The target is an anti-sigma factor antagonist from Spirochaetota, possibly a single domain of that protein.

Target sequence: MNYQIELIRTGGVISKDAPYQPFVYKLLLGGNFVMEISEDFTHLLTTFIKGGVRKLILDLAELKYIDSTGIGILINLTKLMRAQGGDMVMYNVTPKITEVFSLVKLHDFIQIFKSEKQAFEYLSTLTK

Starting minibinder sequence: QDRFRIRFNSKPPKSPEEVMKLMEEVFKDFREFLKEEDDDDNGEGVDRLFKQFHEILLAVIKIQGVPVDPDFKEHLKKARDEYLEEYLNQ

Predicted structure:
Amino acid sequence: MNYQIELIRTGGVISKDAPYQPFVYKLLLGGNFVMEISEDFTHLLTTFIKGGVRKLILDLAELKYIDSTGIGILINLTKLMRAQGGDMVMYNVTPKITEVFSLVKLHDFIQIFKSEKQAFEYLSTLTK
Amino acid sequence: QDRFRIRFNSKPPKSPEEVMKLMEEVFKDFREFLKEEDDDDNGEGVDRLFKQFHEILLAVIKIQGVPVDPDFKEHLKKARDEYLEEYLNQ
């Protein structure tokens, strides 16, 4: 898997209780999201959440394949993020991946945007 | 700049020395990105941000197959603390 991490300013002040609050995070996922990487990816995302990241965009432009294990992990991590008052959203879903997501109606569980701007604007309205 | 970016390639660093150099460059760039931010907790918020970002980077490095043992973690922690101290003193 390839990864890219971005922090995008939203404004505000860094504080000890919410050090990530002035930022939206973007995580680009590239390659095949399958069972073999599921434990390590879960650790990565729970590290984000434990660190106080509350506003996360998944960029799926380079995602080539995802199986049912990977989809389940994304749903569970989204629920964890929301339980902390944040959200994890997606954009850049390719036609092949859209077919897979449509079969499981992933849009009922995770918000998918047409653009980074729309995802960023949505997350910027969150109070955490 | 309105965003900080780091890309983890499919060809990971091959040695602890290459990882250390990458991490030093990342923390240097991260410090430059943060110098425009206000911290209302006398630097404690920035301290937490560096420490938490350090854990995210360790998690990505582990996924790329680089062993992350206690000696390596300690060297990275010292490097992180040096860049954090420079941030607080600028």
């Amino acid at each position: 898997m390839n990864y890219q991490i971005e922090l995008i300013r939203t404004g505000g002040v860094i504080s000890k209780d919410a050090p990530y609050q002035p930022f939206v995070y973007k995580l680009l996922l590239g390659g095949n999201f399958v069972m073999e990487i599921s434990e390590d990816f879960t650790h990565l995302l729970t590290t984000f959440i434990k660190g106080g990241v509350r506003k996360l965009i998944l960029d799926l432009a380079e995602l080539k394949y995802i199986d049912s294990t990977g989809i389940g992990i994304l749903i569970n991590l989204t629920k964890l993020m929301r339980a902390q008052g944040g959200d994890m959203v997606m954009y850049n879903v390719t036609p092949k991946i859209t077919e897979v997501f449509s079969l499981v109606k992933l849009h009922d569980f995770i918000q998918i945007f047409k653009s980074e701007k729309q995802a960023f604007e949505y997350l910027s309205t969150l109070t955490k | 700049q309105d965003r900080f970016r780091i890309r983890f390639n499919s060809k990971p660093p091959k040695s602890p020395e290459e990882v250390m150099k990458l991490m030093e460059e990342v923390f240097k760039d991260f410090r430059e990105f943060l110098k425009e931010e206000d911290d209302d907790d006398n630097g404690e918020g920035v301290d937490r941000l560096f420490k938490q970002f350090h854990e995210i980077l360790l998690a990505v490095i582990k996924i790329q197959g680089v062993p992350v043992d206690p000696d390596f973690k300690e060297h990275l922690k010292k490097a992180r603390d040096e860049y954090l101290e420079e941030y607080l003193n600028q």

Every structure and every effect on binding described here came from computation, not from experiment.

## Mutant 1: I63Y

I63Y was predicted to bind worse than the parent sequence, which at this point was the starting design. In the binder's second helix, I63 had packed against target Y3, D40 and L44. Tyrosine kept Y3 and D40 but reached target M1 and I37 in place of L44, and binder F8 lost contact with target I5. The larger, polar-tipped ring probably fitted this spot less well than a compact aliphatic group.

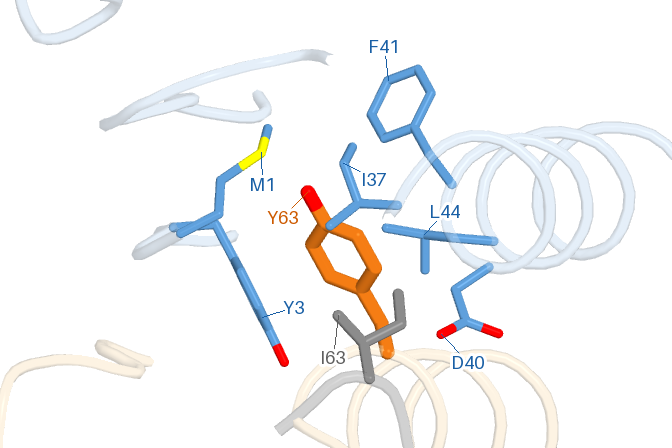
I63Y, with the old side chain in gray, the new one in orange and target residues, including Y3, D40 and L44, in blue. The close-ups each come from a single predicted structure, whose polar contacts are dashed; the text goes by what most predictions agree on, which may be fewer bonds.

## Mutant 2: L34F

L34F scored below the parent sequence. This loop leucine had only grazed target I14 and F23, whereas phenylalanine packed properly against them. However, binder R48 and L49 came away from target P19, and binder E36 lost its salt bridge to target R9. Filling one hydrophobic gap may have disturbed the neighboring fit, although the contacts gave no clear cause.

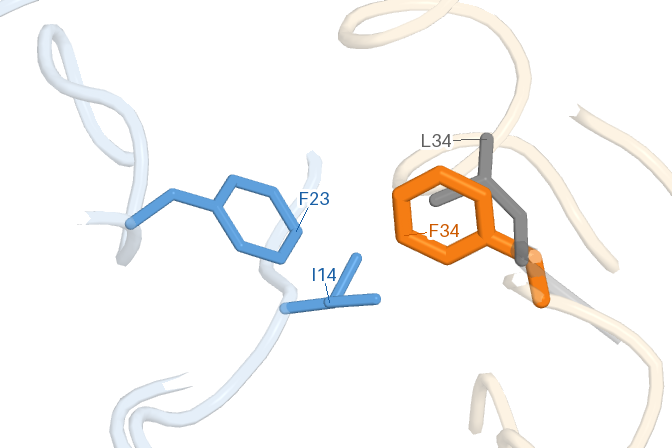
L34F beside target I14 and F23.

## Mutant 3: F4T/D38V/R48Q

F4T/D38V/R48Q came out far behind in the prediction. Binder F4, in the first strand, had packed on target L7 and paired with its backbone. T4 paired with target R9 instead, suggesting a slipped strand register, and binder R3 lost its salt bridge to target E6. In the loop, V38 gave up the aspartate's packing on target V13 and backbone hydrogen bond to I14. In the second helix, Q48 still bonded to the backbone of target K16. The slipped strand was a plausible cause, but no substitution was tested alone.

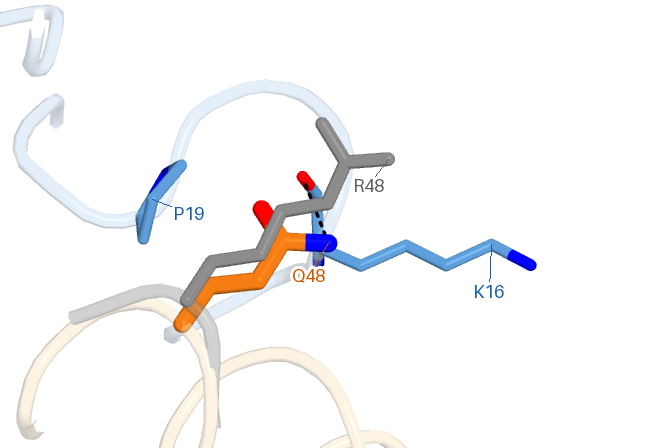
R48Q near target K16 and P19.

## Mutant 4: D39E/D41R/Q52R

D39E/D41R/Q52R was predicted to bind worse. Loop position 39 had hardly touched the target to begin with. Binder D41 had rested on target S15 and K16, bonding to the K16 backbone, while arginine made no lasting contact. In the second helix, R52 still packed on target Y20 and G51 but lacked the glutamine's hydrogen bond to the G51 backbone. Added positive charge near target K16 and K50 may have been unwelcome.

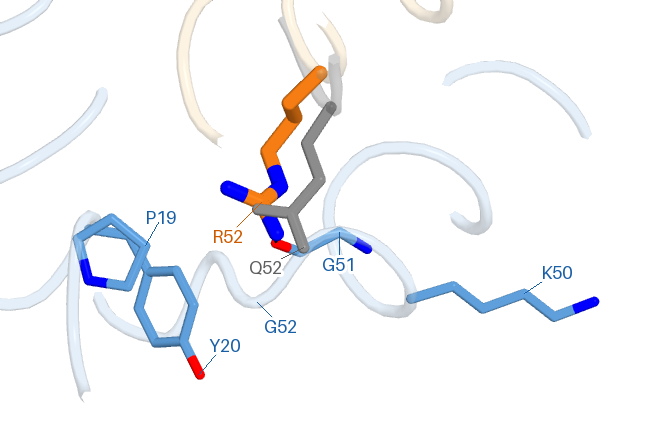
Q52R with target Y20, K50 and G51.

## Mutant 5: D2N

D2N scored about level with the parent sequence. Just ahead of the binder's strand, either residue made the same backbone hydrogen bond with target R9. That bond needs no particular side chain, which likely explains why the charge was dispensable.

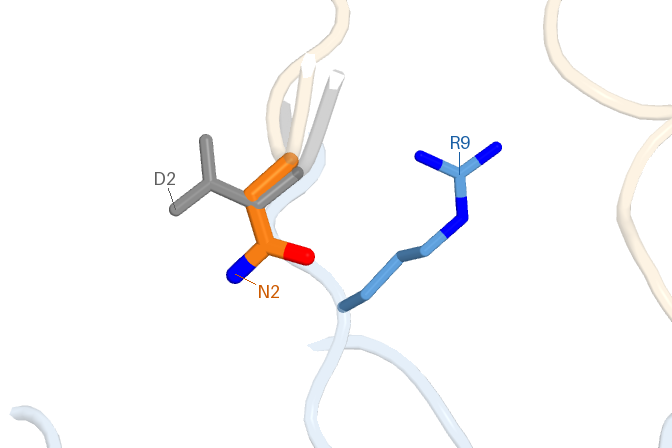
D2N next to target R9.

## Mutant 6: F4Y/V46T/L49W

F4Y/V46T/L49W came out behind the parent sequence in the prediction. Binder Y4 retained the backbone pairing with target L7 but no longer packed on it. In the second helix, polar T46 largely withdrew from target I14, which valine had covered. Binder L49 had lain on target P19 and Y20; tryptophan left P19, reached L7 and hydrogen-bonded to Y25. That new bond apparently did not make up for the altered hydrophobic packing.

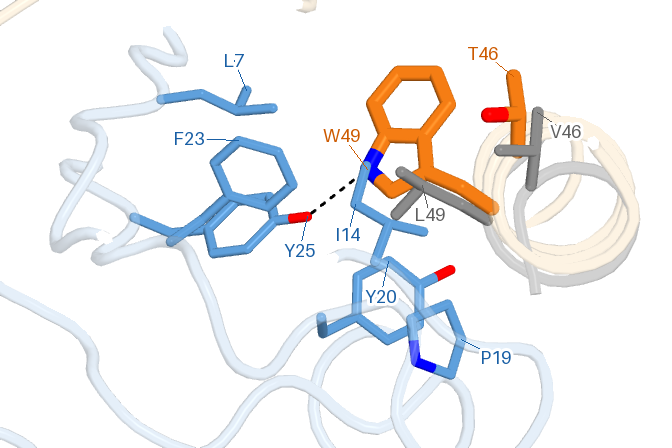
L49W and V46T among target L7, I14, P19, Y20 and Y25.

## Mutant 7: V60F

V60F left predicted binding essentially unchanged. In the second helix, valine had packed on target L44, while phenylalanine reached across to target Y3 and I5. Binder I63 gained target F41, but binder F8 lost its own packing on Y3 and I5. One ring seemed simply to have taken over the other's job.

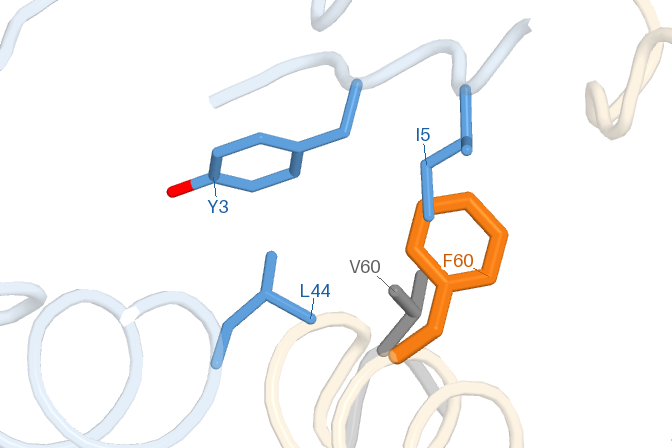
V60F with target Y3, I5 and L44.

## Mutant 8: F30Y/D39Q/L49Q

F30Y/D39Q/L49Q scored below the parent sequence. In the first helix, Y30 packed on target L7 as phenylalanine had, and loop residue Q39 picked up target I14. Binder Q49 exchanged the leucine's packing on target P19 and Y20 for hydrogen bonds to Q21 and the Y20 backbone. Polar groups pay to shed their water, so this may have been a poor trade. Binder F8 also left target Y3 and I5, further clouding the cause.

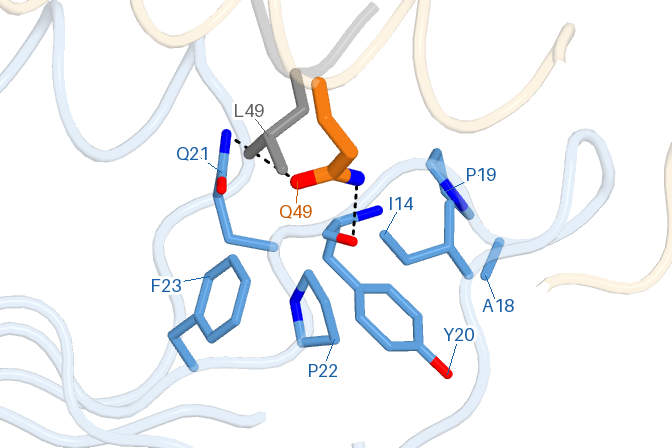
L49Q near target P19, Y20 and Q21.

## Mutant 9: I6H/D41W/V46Y

I6H/D41W/V46Y was predicted to bind about as well as the parent sequence. In the strand, H6 lost the isoleucine's packing on target I5 but preserved the backbone pairing. Binder W41 let go of target S15 and K16, and Y46 covered target I14 as valine had. Unless opposing effects cancelled, the D41 contacts mattered little, so their loss alone was unlikely to explain mutant 4.

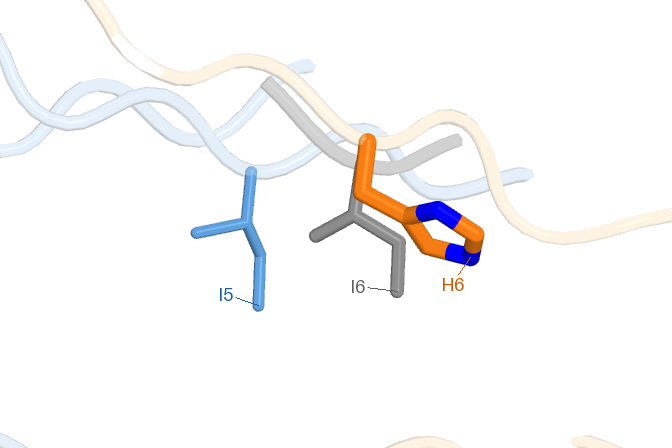
I6H beside target I5.

## Mutant 10: R3Q/E37L/Q52N

R3Q/E37L/Q52N was predicted to bind far worse. Strand residue R3 had formed salt bridges with target E6 and E116; glutamine kept only the packing on target I8. In the loop, L37 stayed on target I14 and F23 but could not replace the glutamate's salt bridge to R9. The shorter binder N52 left target Y20 and hydrogen-bonded to Q21 and the T47 backbone. Binder F33 also lost its backbone bond to target R9. Removing charge pairs along the target's strand probably hurt, though the substitutions could not be separated.

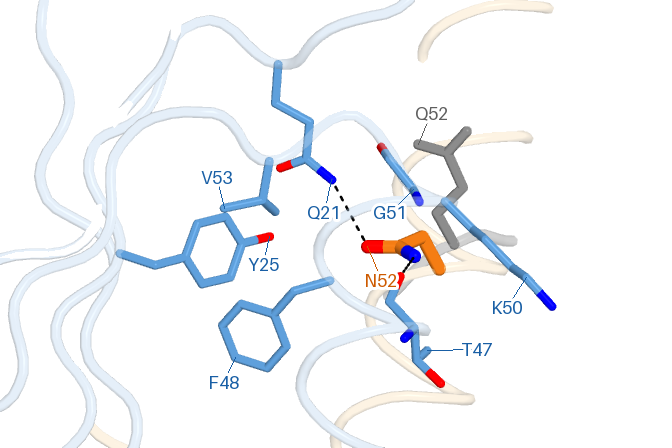
Q52N with target Q21, T47 and G51.

## Mutant 11: S10P

S10P made no real difference to the prediction. This loop serine had donated or accepted a backbone hydrogen bond at target N2, and proline made no steady contact. Lying beyond the end of the paired strand, the bond appeared expendable.

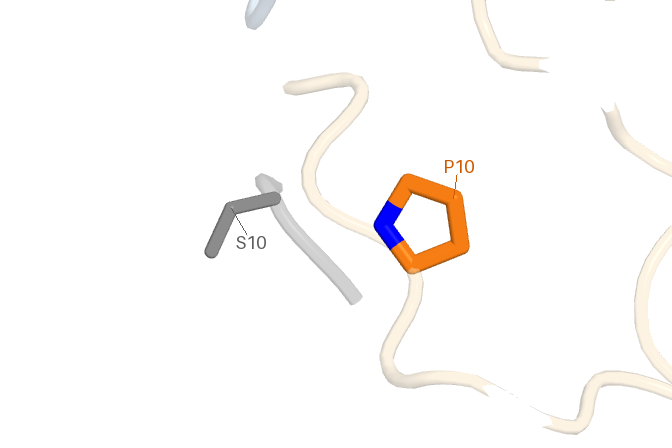
S10P, with the old binder laid onto the new pose and no target residue close enough to be drawn.

## Mutant 12: F4L

F4L scored on a par with the parent sequence. Leucine lost the ring's packing on target L7 but kept the backbone pairing. Y4 had done the same in mutant 6, whose decline therefore more likely came from elsewhere. Staying in register seemed more important here than side-chain packing.

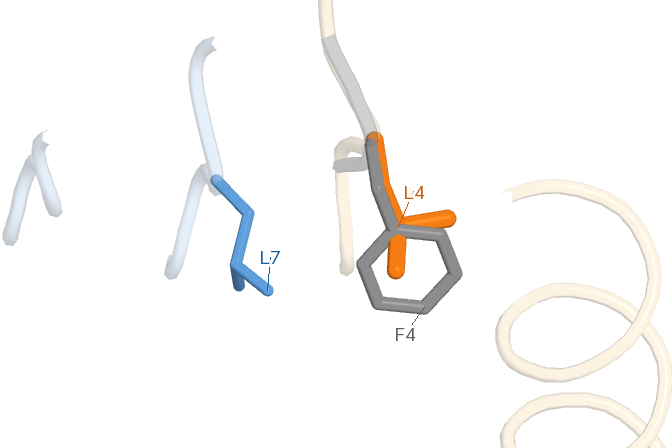
F4L opposite target L7.

## Mutant 13: S10G/E44F/R48Q

S10G/E44F/R48Q came out even in the prediction. Binder G10 dropped the bond to target N2. In the second helix, F44 still touched target K16 but without the glutamate's salt bridge, and Q48 lost the arginine's hold on target K16 and P19. New packing, such as binder I56 on target Y25, may have compensated. Still, R48Q now looked an unlikely main cause of the drop in mutant 3.

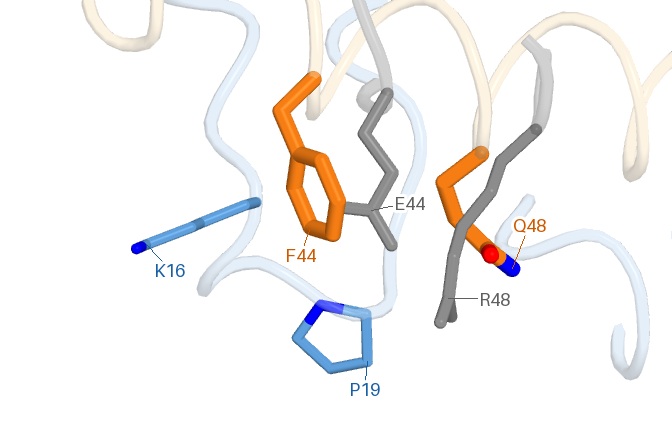
R48Q and E44F near target K16 and P19.

## Mutant 14: E55Q

E55Q was predicted to bind much like the parent sequence. At this position in the second helix, both residues merely brushed target T47. The salt bridge from binder E36 to target R9 vanished at no evident cost, arguing against blaming its loss in earlier mutants.

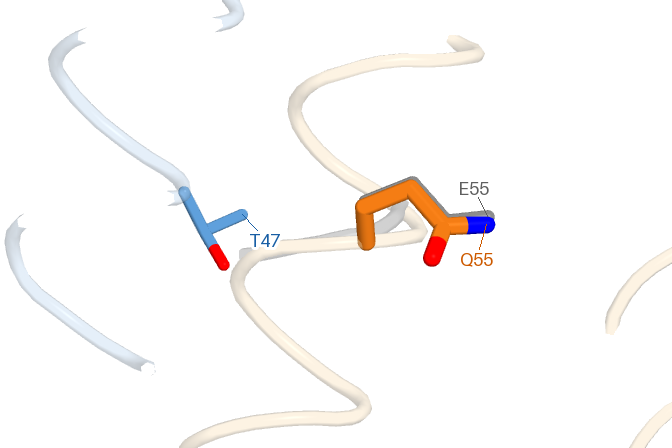
E55Q beside target T47.

## Mutant 15: E55K

E55K scored about the same as the parent sequence. Lysine, like glutamate, scarcely reached target T47, and no other contact shifted. Tolerance of a full charge reversal suggested a position facing mostly solvent.

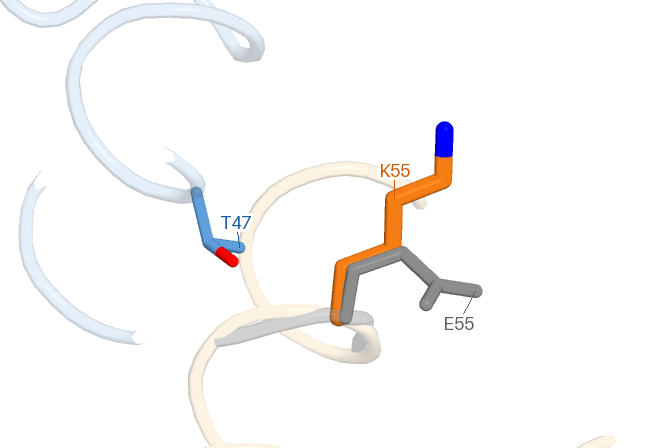
E55K beside target T47.

## Mutant 16: N42S/Q52E/E55R

N42S/Q52E/E55R was predicted to bind better and became the new parent sequence. Loop position 42 had no steady target contact before or after, and binder R55 only skimmed target T47. Binder E52 stayed on target G51 but lost the glutamine's backbone bond there and its packing on Y20. Binder E36 and E37 also lost their salt bridges to target R9, so the contacts did not explain the gain. A negative charge near target K50 might have helped, consistent with the R52 mutant faring worse, but no salt bridge appeared and Q52E was never isolated.

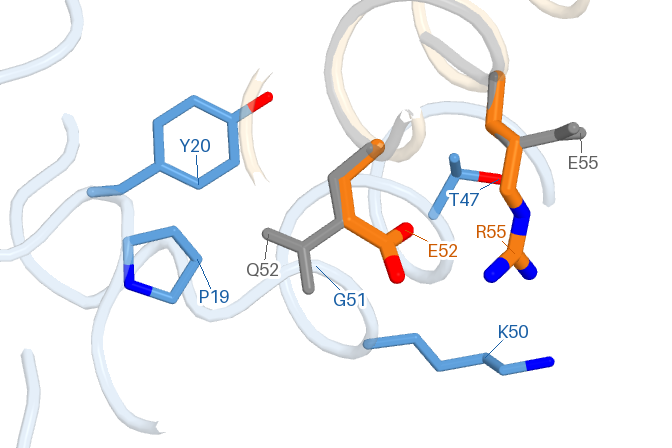
Q52E and E55R with target Y20, T47, K50 and G51.

## Mutant 17: V60F

V60F, now added to N42S/Q52E/E55R, came out ahead in the prediction and was kept. Binder F60 again moved from target L44 to Y3 and I5, and binder I63 again gained target F41. Binder F8 lost both its packing on Y3 and I5 and its backbone pairing with Y3, while binder I6 regained packing on target I5. These shifts resembled those of the neutral mutant 7, so the benefit apparently depended on the background, for reasons the contacts left unclear.

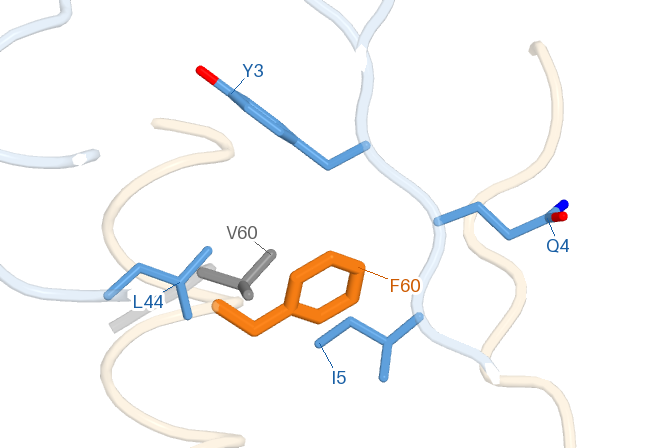
V60F in the new background, with target Y3, I5 and L44.

## What the target wants

The best design overall carried N42S/Q52E/E55R/V60F. It was predicted to bind far better than the starting design, with a confidently modelled interface.

Final sequence: QDRFRIRFNSKPPKSPEEVMKLMEEVFKDFREFLKEEDDDDSGEGVDRLFKEFHRILLAFIKIQGVPVDPDFKEHLKKARDEYLEEYLNQ

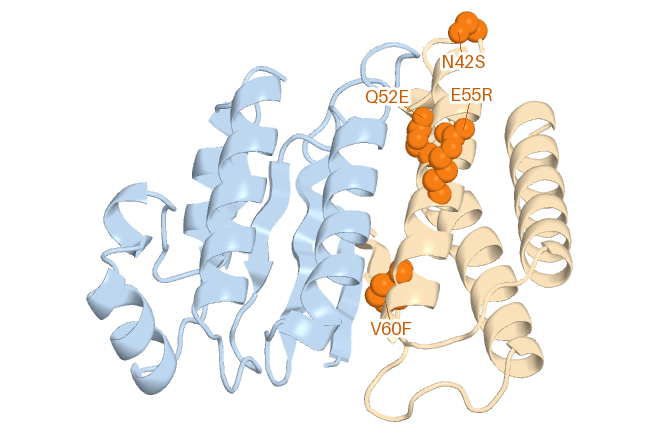
The whole final complex, with the target in pale blue, the binder in pale orange and side chains that differ from the start as orange spheres.

The predictions favored a binder strand held in register, with the backbones of positions 2, 4 and 6 paired to target R9, L7 and I5. Side chains there allowed some variation, while arginines at binder 3 and 5 matched the acidic target residues E6 and, for R3, E116. Binder F33 covered target L7, R9 and F23, and D38 bonded to the I14 backbone and supplied the final salt bridge to R9.

Along the second helix, the models favored a hydrophobic face: V46 on target I14, L49 on I14, P19 and Y20, and I56 on Y20, Y25, T47 and F48. Further along, binder F60 suited target Y3 and I5 in the final background, compact I63 sat against F41 and L44, and K62 paired with D40. The best design had glutamate at binder 52, though its own contribution remained uncertain. Binder positions 10 and 55 were permissive.

The predictions disfavored tyrosine at binder 63 and phenylalanine at 34. With less certainty, since these came in combinations, they also argued against shifting the strand, removing the charge at binder 3, or replacing binder L49 with a polar or much bulkier residue.